Q: What surface does this nanobody cover on its target, a Chryseobacterium peptidylprolyl isomerase?

Target: MKKIAIILSFAVFQISFAQKVKKAEIVKDNRTTEQKLELDKKQKELFNGKFEQFITALKVSDKETMEGLISDKTKSKVTDKVYQNLSRDIDFKRKIVIYKTGYQSFMTGENFPMIQYKYADDQTKPDPKEIITAIFEENGKIMGIKPYKQTK

Starting nanobody, numbered sequentially along the chain: DVQLVESGGGLVQPGGSLRLSCAASGFTNNIDDMGWFRQAPGKEREFIGAINANDGSTYYEVSEKGRFTISRDNSKNTLYLQMNSLRPEDTAVYYCAAIDYWYFGGAMVYWGQGTLVTVSS

Modelled complex:
Amino acid sequence: MKKIAIILSFAVFQISFAQKVKKAEIVKDNRTTEQKLELDKKQKELFNGKFEQFITALKVSDKETMEGLISDKTKSKVTDKVYQNLSRDIDFKRKIVIYKTGYQSFMTGENFPMIQYKYADDQTKPDPKEIITAIFEENGKIMGIKPYKQTK
Amino acid sequence: DVQLVESGGGLVQPGGSLRLSCAASGFTNNIDDMGWFRQAPGKEREFIGAINANDGSTYYEVSEKGRFTISRDNSKNTLYLQMNSLRPEDTAVYYCAAIDYWYFGGAMVYWGQGTLVTVSS
Repeated sequence: MKKIAIILSFAVFQISFAQKVKKAEIVKDNRTTEQKLELDKKQKELFNGKFEQFITALKVSDKETMEGLISDKTKSKVTDKVYQNLSRDIDFKRKIVIYKTGYQSFMTGENFPMIQYKYADDQTKPDPKEIITAIFEENGKIMGIKPYKQTK
Repeated sequence: DVQLVESGGGLVQPGGSLRLSCAASGFTNNIDDMGWFRQAPGKEREFIGAINANDGSTYYEVSEKGRFTISRDNSKNTLYLQMNSLRPEDTAVYYCAAIDYWYFGGAMVYWGQGTLVTVSS
């Protein structure tokens, strides 16, 4: 039984890559997909404001506030472990500043507002060693966050 | 921001070999899984195989019988598809894809533009 379950898990893992690609509703586009759209000042203030509220809430584990800031589409999938892992990946002692803004296209052709952040003390060129990317709904709810660290 | 660019496609005779490359640029260290797909004219997109970034293992959907090999050069952020013993039915646009898993669920999938492989005598 356990050996059969392990084998089935492994097979599901292999199918899962192709299925995850399909579930992301990937649309073939001519993948120089670019974020030609830029955020205006009001959008930057809204989205950055929501991100800052979320980071403050994450730092002190204020789950109710975080749940109010996250997209209703993803909220039910977010567990305490997800918040804990995210909080481990962000250095709250360092100041976070905006690095880039724009839109991020999904394969369905939908564009979502995006802000990339860096740590203010990171002066690495041509790109920072660490960034945090956030994607938003137009109403300001957070759809996703991805901290990124370059490998050596 | 990740960009994928395929190259290496072209015209090749049956029985020949071709090596496709997929160059990734941007913040590529966040890419967990990469894989290859192809789409023949009038057909649905077909999964070929993928490589897991965490343990380097490869797996293939189609019974390739050892004709196709996927590899990755992490130092150059390049995914390869070595295709041997090519047949006319391998004619397709070949696509590279990468999955970037995010907090709050979901994933960002990045696609290349595709590279055309034509196998014809």

A: It covers the target's helix around F17, the strand from G144 to Y148, and a helical patch around L86. All structures and outcomes here are computed predictions, plausible but unverified by measurement.

Q: The nanobody's N52, in CDR2, grazes target F13. Quick check on N52→F: gain, loss, or wash?

A: A predicted wash. The pose shifts, F52 rests against target F17, and binder D100 gains a hydrogen bond to target Y148, with no net benefit. The start remains the working design.

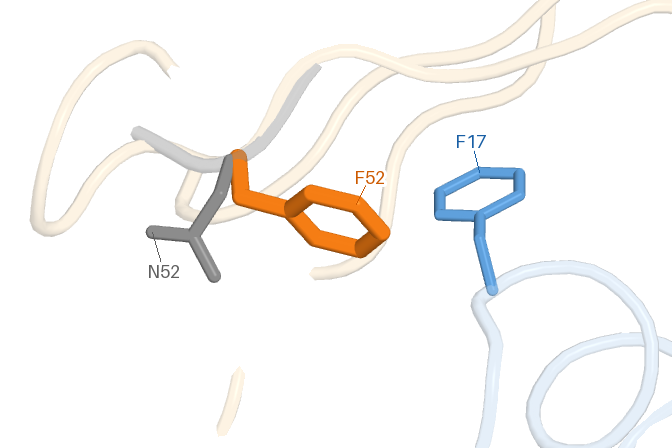
N52→F beside target F17, with the old side chain gray, the new one orange and target residues blue. The close-ups each come from a single predicted structure, whose polar contacts are dashed; some don't hold up in repeat predictions, and the text doesn't count them.

Q: In CDR1, N30 touches target K146 and Y148. In CDR3, Y103 lies against target L86 and P147 and hydrogen-bonds to N85, D89 and I145. Would N30→S with Y103→R make a stronger or weaker candidate?

A: Weaker, by prediction, with no reliable placement. Losing the aromatic ring may be responsible, but this mutant doesn't separate the swaps.

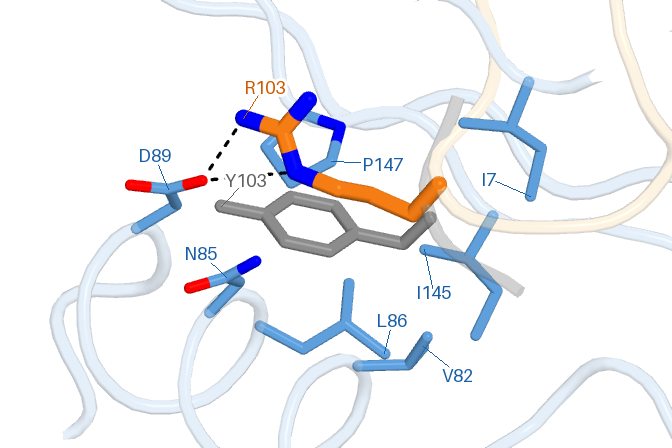
Y103→R near target N85, L86, D89 and I145.

Q: CDR3's Y101 hydrogen-bonds to target K20 and, through its backbone, to K146. Say what Y101→R does to the interaction.

A: It is predicted to loosen it, leaving the pose uncertain. A positive charge near those lysines is plausibly repelled.

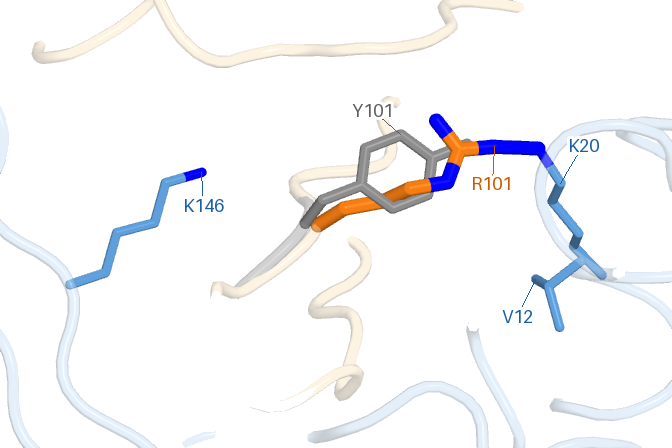
Y101→R near target V12, K20 and K146.

Q: Is Y103→K alone, replacing the ring against target L86 and P147, something I'd regret ordering?

A: Probably; modelled binding gets worse, and no dependable pose emerges. Lysine could in principle pair with target D89, but apparently cannot replace the ring's broad surface.

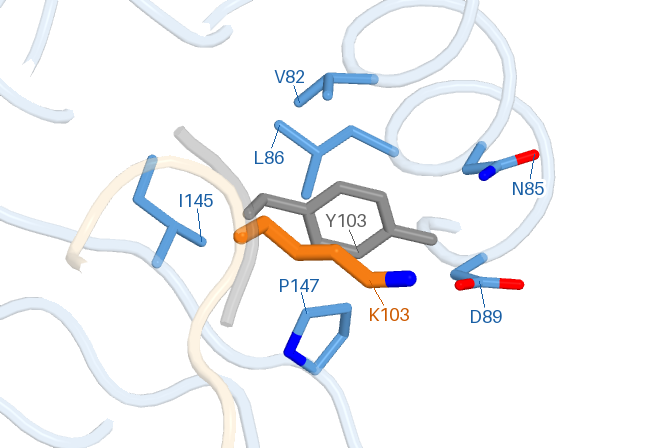
Y103→K near target L86, D89 and P147.

Q: CDR1's N29 leans on target Y148. Pair N29→M with Y103→M, again removing the ring beside target L86: gain, loss, or wash?

A: A predicted loss, with contacts too uncertain to read. Flexible methionine may be a poor substitute for the ring, though either swap could be responsible.

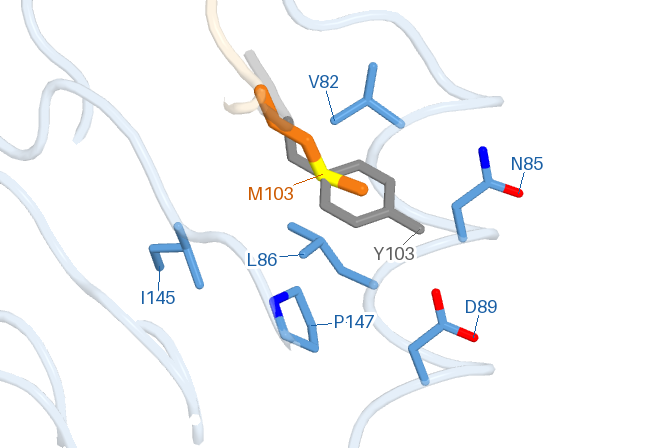
Y103→M near target V82, L86 and I145.

Q: CDR1's F27 also touches target Y148, and CDR3's D100 forms a salt bridge with target K146. Is a mutant with F27→Y and D100→P stronger or weaker?

A: Weaker, the prediction suggests, and its position is unresolved. Proline might distort CDR3, or the added hydroxyl might fit poorly.

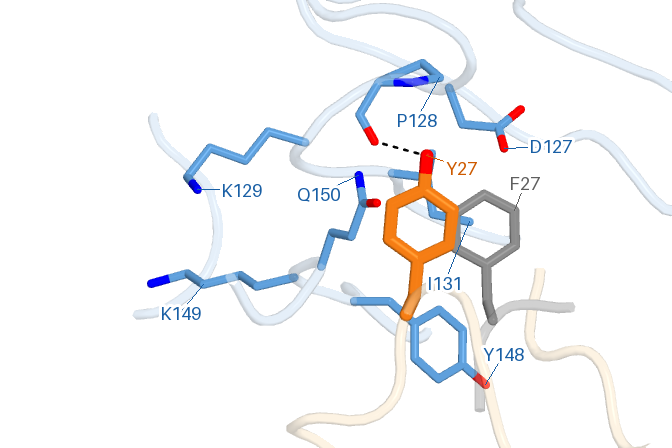
F27→Y near target I131, Y148 and K149.

Q: What does N29→D alone do, where the asparagine meets target Y148?

A: It loosens the modelled interaction, and no trustworthy pose remains. Aspartate is about the same size, so its charge or the loss of a hydrogen-bond donor is the likely cost.

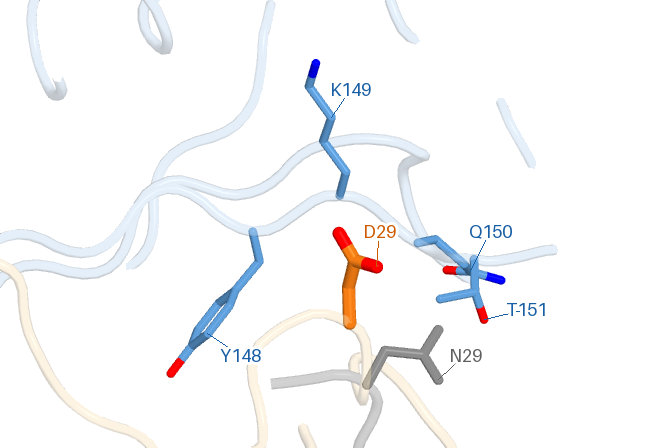
N29→D near target Y148 and K149.

Q: Would I regret Y101→W, giving up tyrosine's hydrogen bond to target K20?

A: Not really; predicted binding is about unchanged. In a shifted pose, W101 lies against target V12 and K20, and binder T28 hydrogen-bonds to target Q104. Another aromatic seems acceptable where arginine is not.

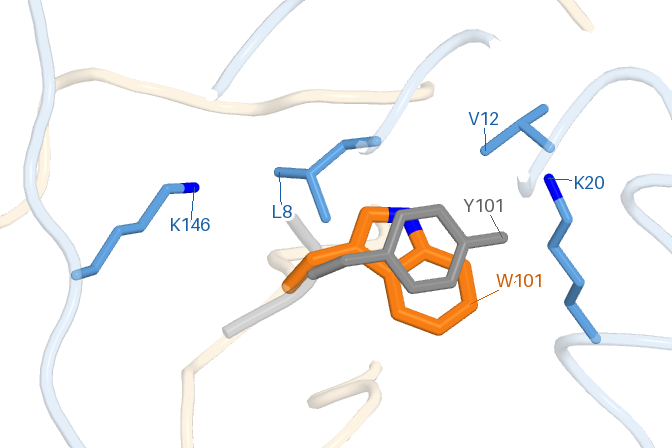
Y101→W near target V12, K20 and K146.

Q: Back to N30, against target K146 and Y148. Is N30→F a gain, loss, or wash?

A: A wash, as computed. The pose moves and F30 also reaches target P147, so there appears to be room for bulk. The working design is still the start.

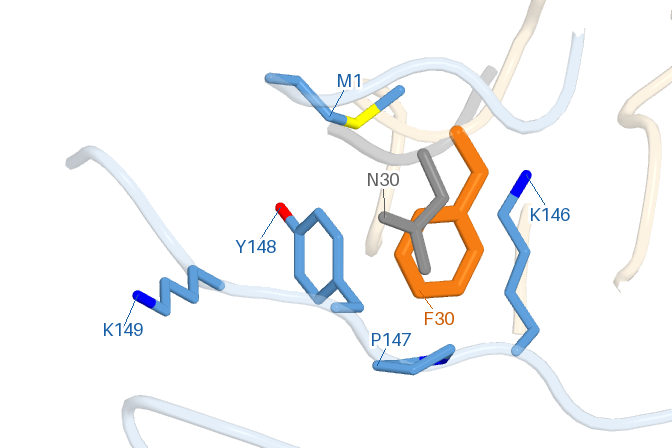
N30→F near target K146, P147 and Y148.

Q: CDR3's G105 has no lasting contact with the target. Would G105→I be a stronger or weaker candidate?

A: Stronger, by prediction, and it becomes the working design. The pose adjusts: I105 nestles against target F112, I135 and M143, and forms a backbone-to-backbone hydrogen bond with M143. Binder N29 gains a hydrogen bond to target T133. Isoleucine probably covers a hydrophobic patch that glycine leaves bare, and its branched side chain favors a strand-like backbone.

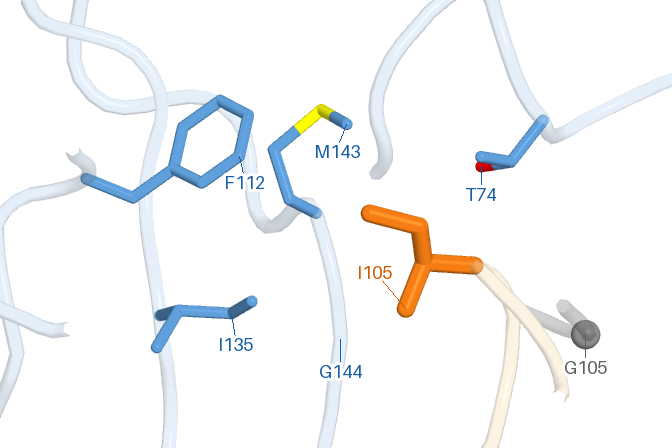
G105→I near target F112, I135 and M143.

Q: CDR3's I99 now touches target F17 and V21. Say what I99→L does.

A: Nothing notable; the modelled interaction holds. Leucine keeps those neighbors and adds target K20, suggesting either hydrophobic shape fits. The swap isn't carried forward from this mutant.

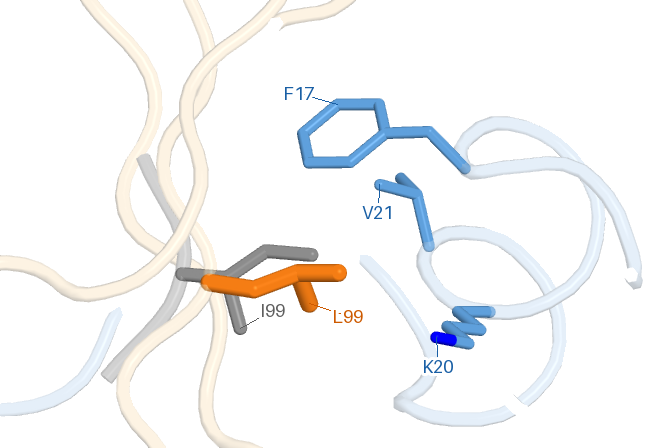
I99→L near target F17, K20 and V21.

Q: CDR2's A50 touches target F17, and binder Y103 still hydrogen-bonds to target N85 and D89. Would I regret ordering A50→S with Y103→F?

A: Not really; expected binding is similar, though neither swap is kept. S50 still meets target F17. F103 loses the hydroxyl's bonds but retains the ring contacts and the backbone bond to target I145, so the ring probably matters more than the hydroxyl.

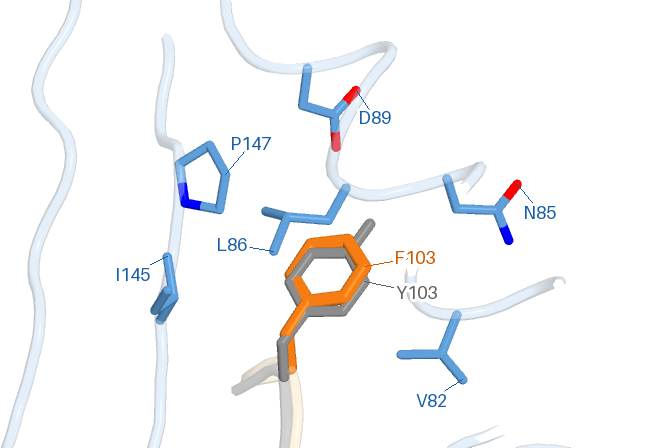
Y103→F near target N85, L86, D89 and I145.

Q: CDR3's V109 sits against target V21. V109→Y: gain, loss, or wash?

A: A predicted wash, so valine stays. Y109 only brushes target Q19. As the pose shifts, binder I105 reaches target G144, while binder N29 and D33 lose contacts. Those contacts don't explain the even result.

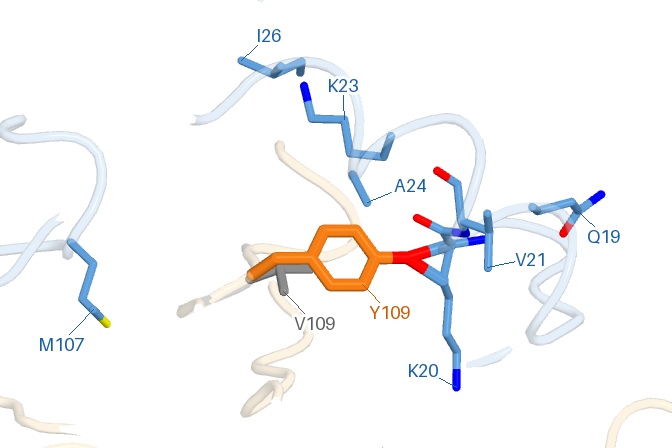
V109→Y near target Q19, V21 and A24.

Q: CDR1's T28 hydrogen-bonds through its backbone to target Q116. Is T28→R stronger or weaker?

A: Neither; it is modelled as about equivalent, and threonine stays. R28 lies along target M114 and Q116, perhaps offsetting the lost bond.

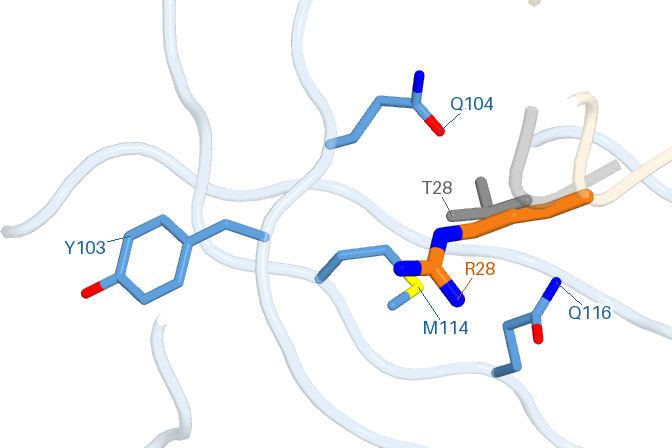
T28→R near target M114 and Q116.

Q: What does D100→S do to the interaction, given aspartate's salt bridge with target K146?

A: It tightens the predicted interaction and joins the working design. S100 hardly reaches K146, and the pose shifts. Binder D1 gains a salt bridge with target K28 and contact with Q104, and binder F27 meets target K100, while binder N29 and N30 lose hydrogen bonds. A small, neutral residue may let the nanobody settle better overall.

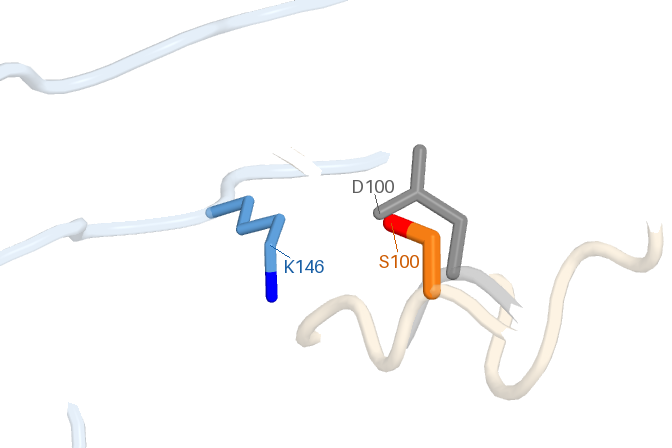
D100→S near target K146.

Q: CDR3's W102 covers target T133, I135 and G144 through K146. Is W102→Y an order I'd regret?

A: Not really; computed binding holds. Y102 covers the same residues, so a smaller aromatic seems sufficient. Elsewhere, binder N54 gains a hydrogen bond to target Y148 while other contacts drop away. The working design keeps tryptophan.

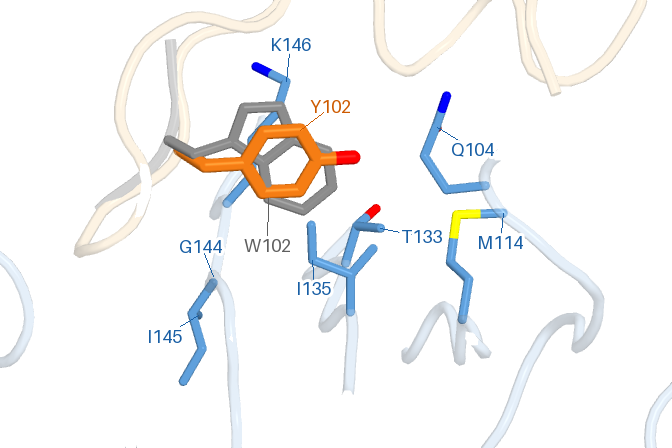
W102→Y near target T133, I135 and K146.

Q: Binder N30 now touches target K146, and binder I99 meets target F17, K20 and V21. N30→L with I99→L: gain, loss, or wash?

A: A predicted gain, and both are kept. L30 rests on target T133 and K146, L99 keeps the same neighbors, and binder Y101 loses its hydrogen bond to target K20. Leucine at 30 may suit the threonine's methyl group and the lysine's carbon chain. I99→L alone is neutral in an earlier design, which points toward L30, but no mutant isolates N30→L.

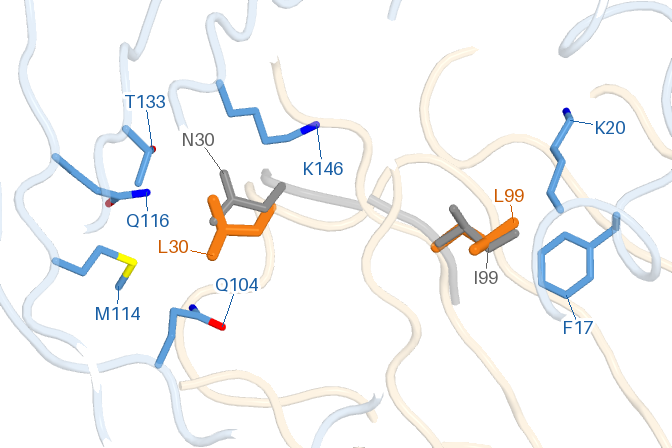
N30→L and I99→L near target F17, K20, V21, T133 and K146.

Q: Which design comes out best overall?

A: The one carrying N30→L, I99→L, D100→S and G105→I. It is predicted to be a far better binder than the start, with a confidently modelled interface.

Its sequence: DVQLVESGGGLVQPGGSLRLSCAASGFTNLIDDMGWFRQAPGKEREFIGAINANDGSTYYEVSEKGRFTISRDNSKNTLYLQMNSLRPEDTAVYYCAALSYWYFIGAMVYWGQGTLVTVSS

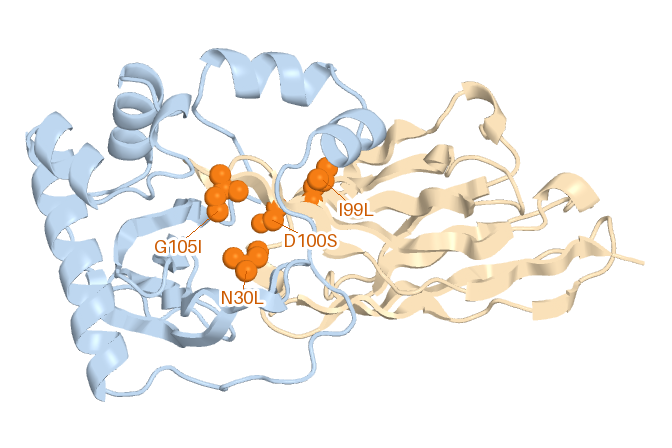
The whole final complex, with the target pale blue, the binder pale orange and side chains that differ from the start as orange spheres.

Q: So what does this target want from a binder?

A: The predictions favor an aromatic, hydrophobic CDR3 whose backbone hydrogen-bonds to the target strand around I145. That means rings at binder positions 101, 102 and 103, with some freedom in which ring, and isoleucine at 105 against target I135 and M143. Binder F104 sits among target F54, I70, V78 and L86, though no swap tests it.

Around that core, binder F37, F47 and an aliphatic residue at 99 cover the target's F17 helix. The predictions also favor serine at 100, even at the cost of a salt bridge, and leucine at 30 alongside leucine at 99. Extra bulk at 28, 52 or 109 brings no clear benefit.

They disfavor arginine at 101, lysine at 103 and aspartate at 29. Arginine or methionine at 103 and proline at 100 are suspect too, although each appears only together with another swap.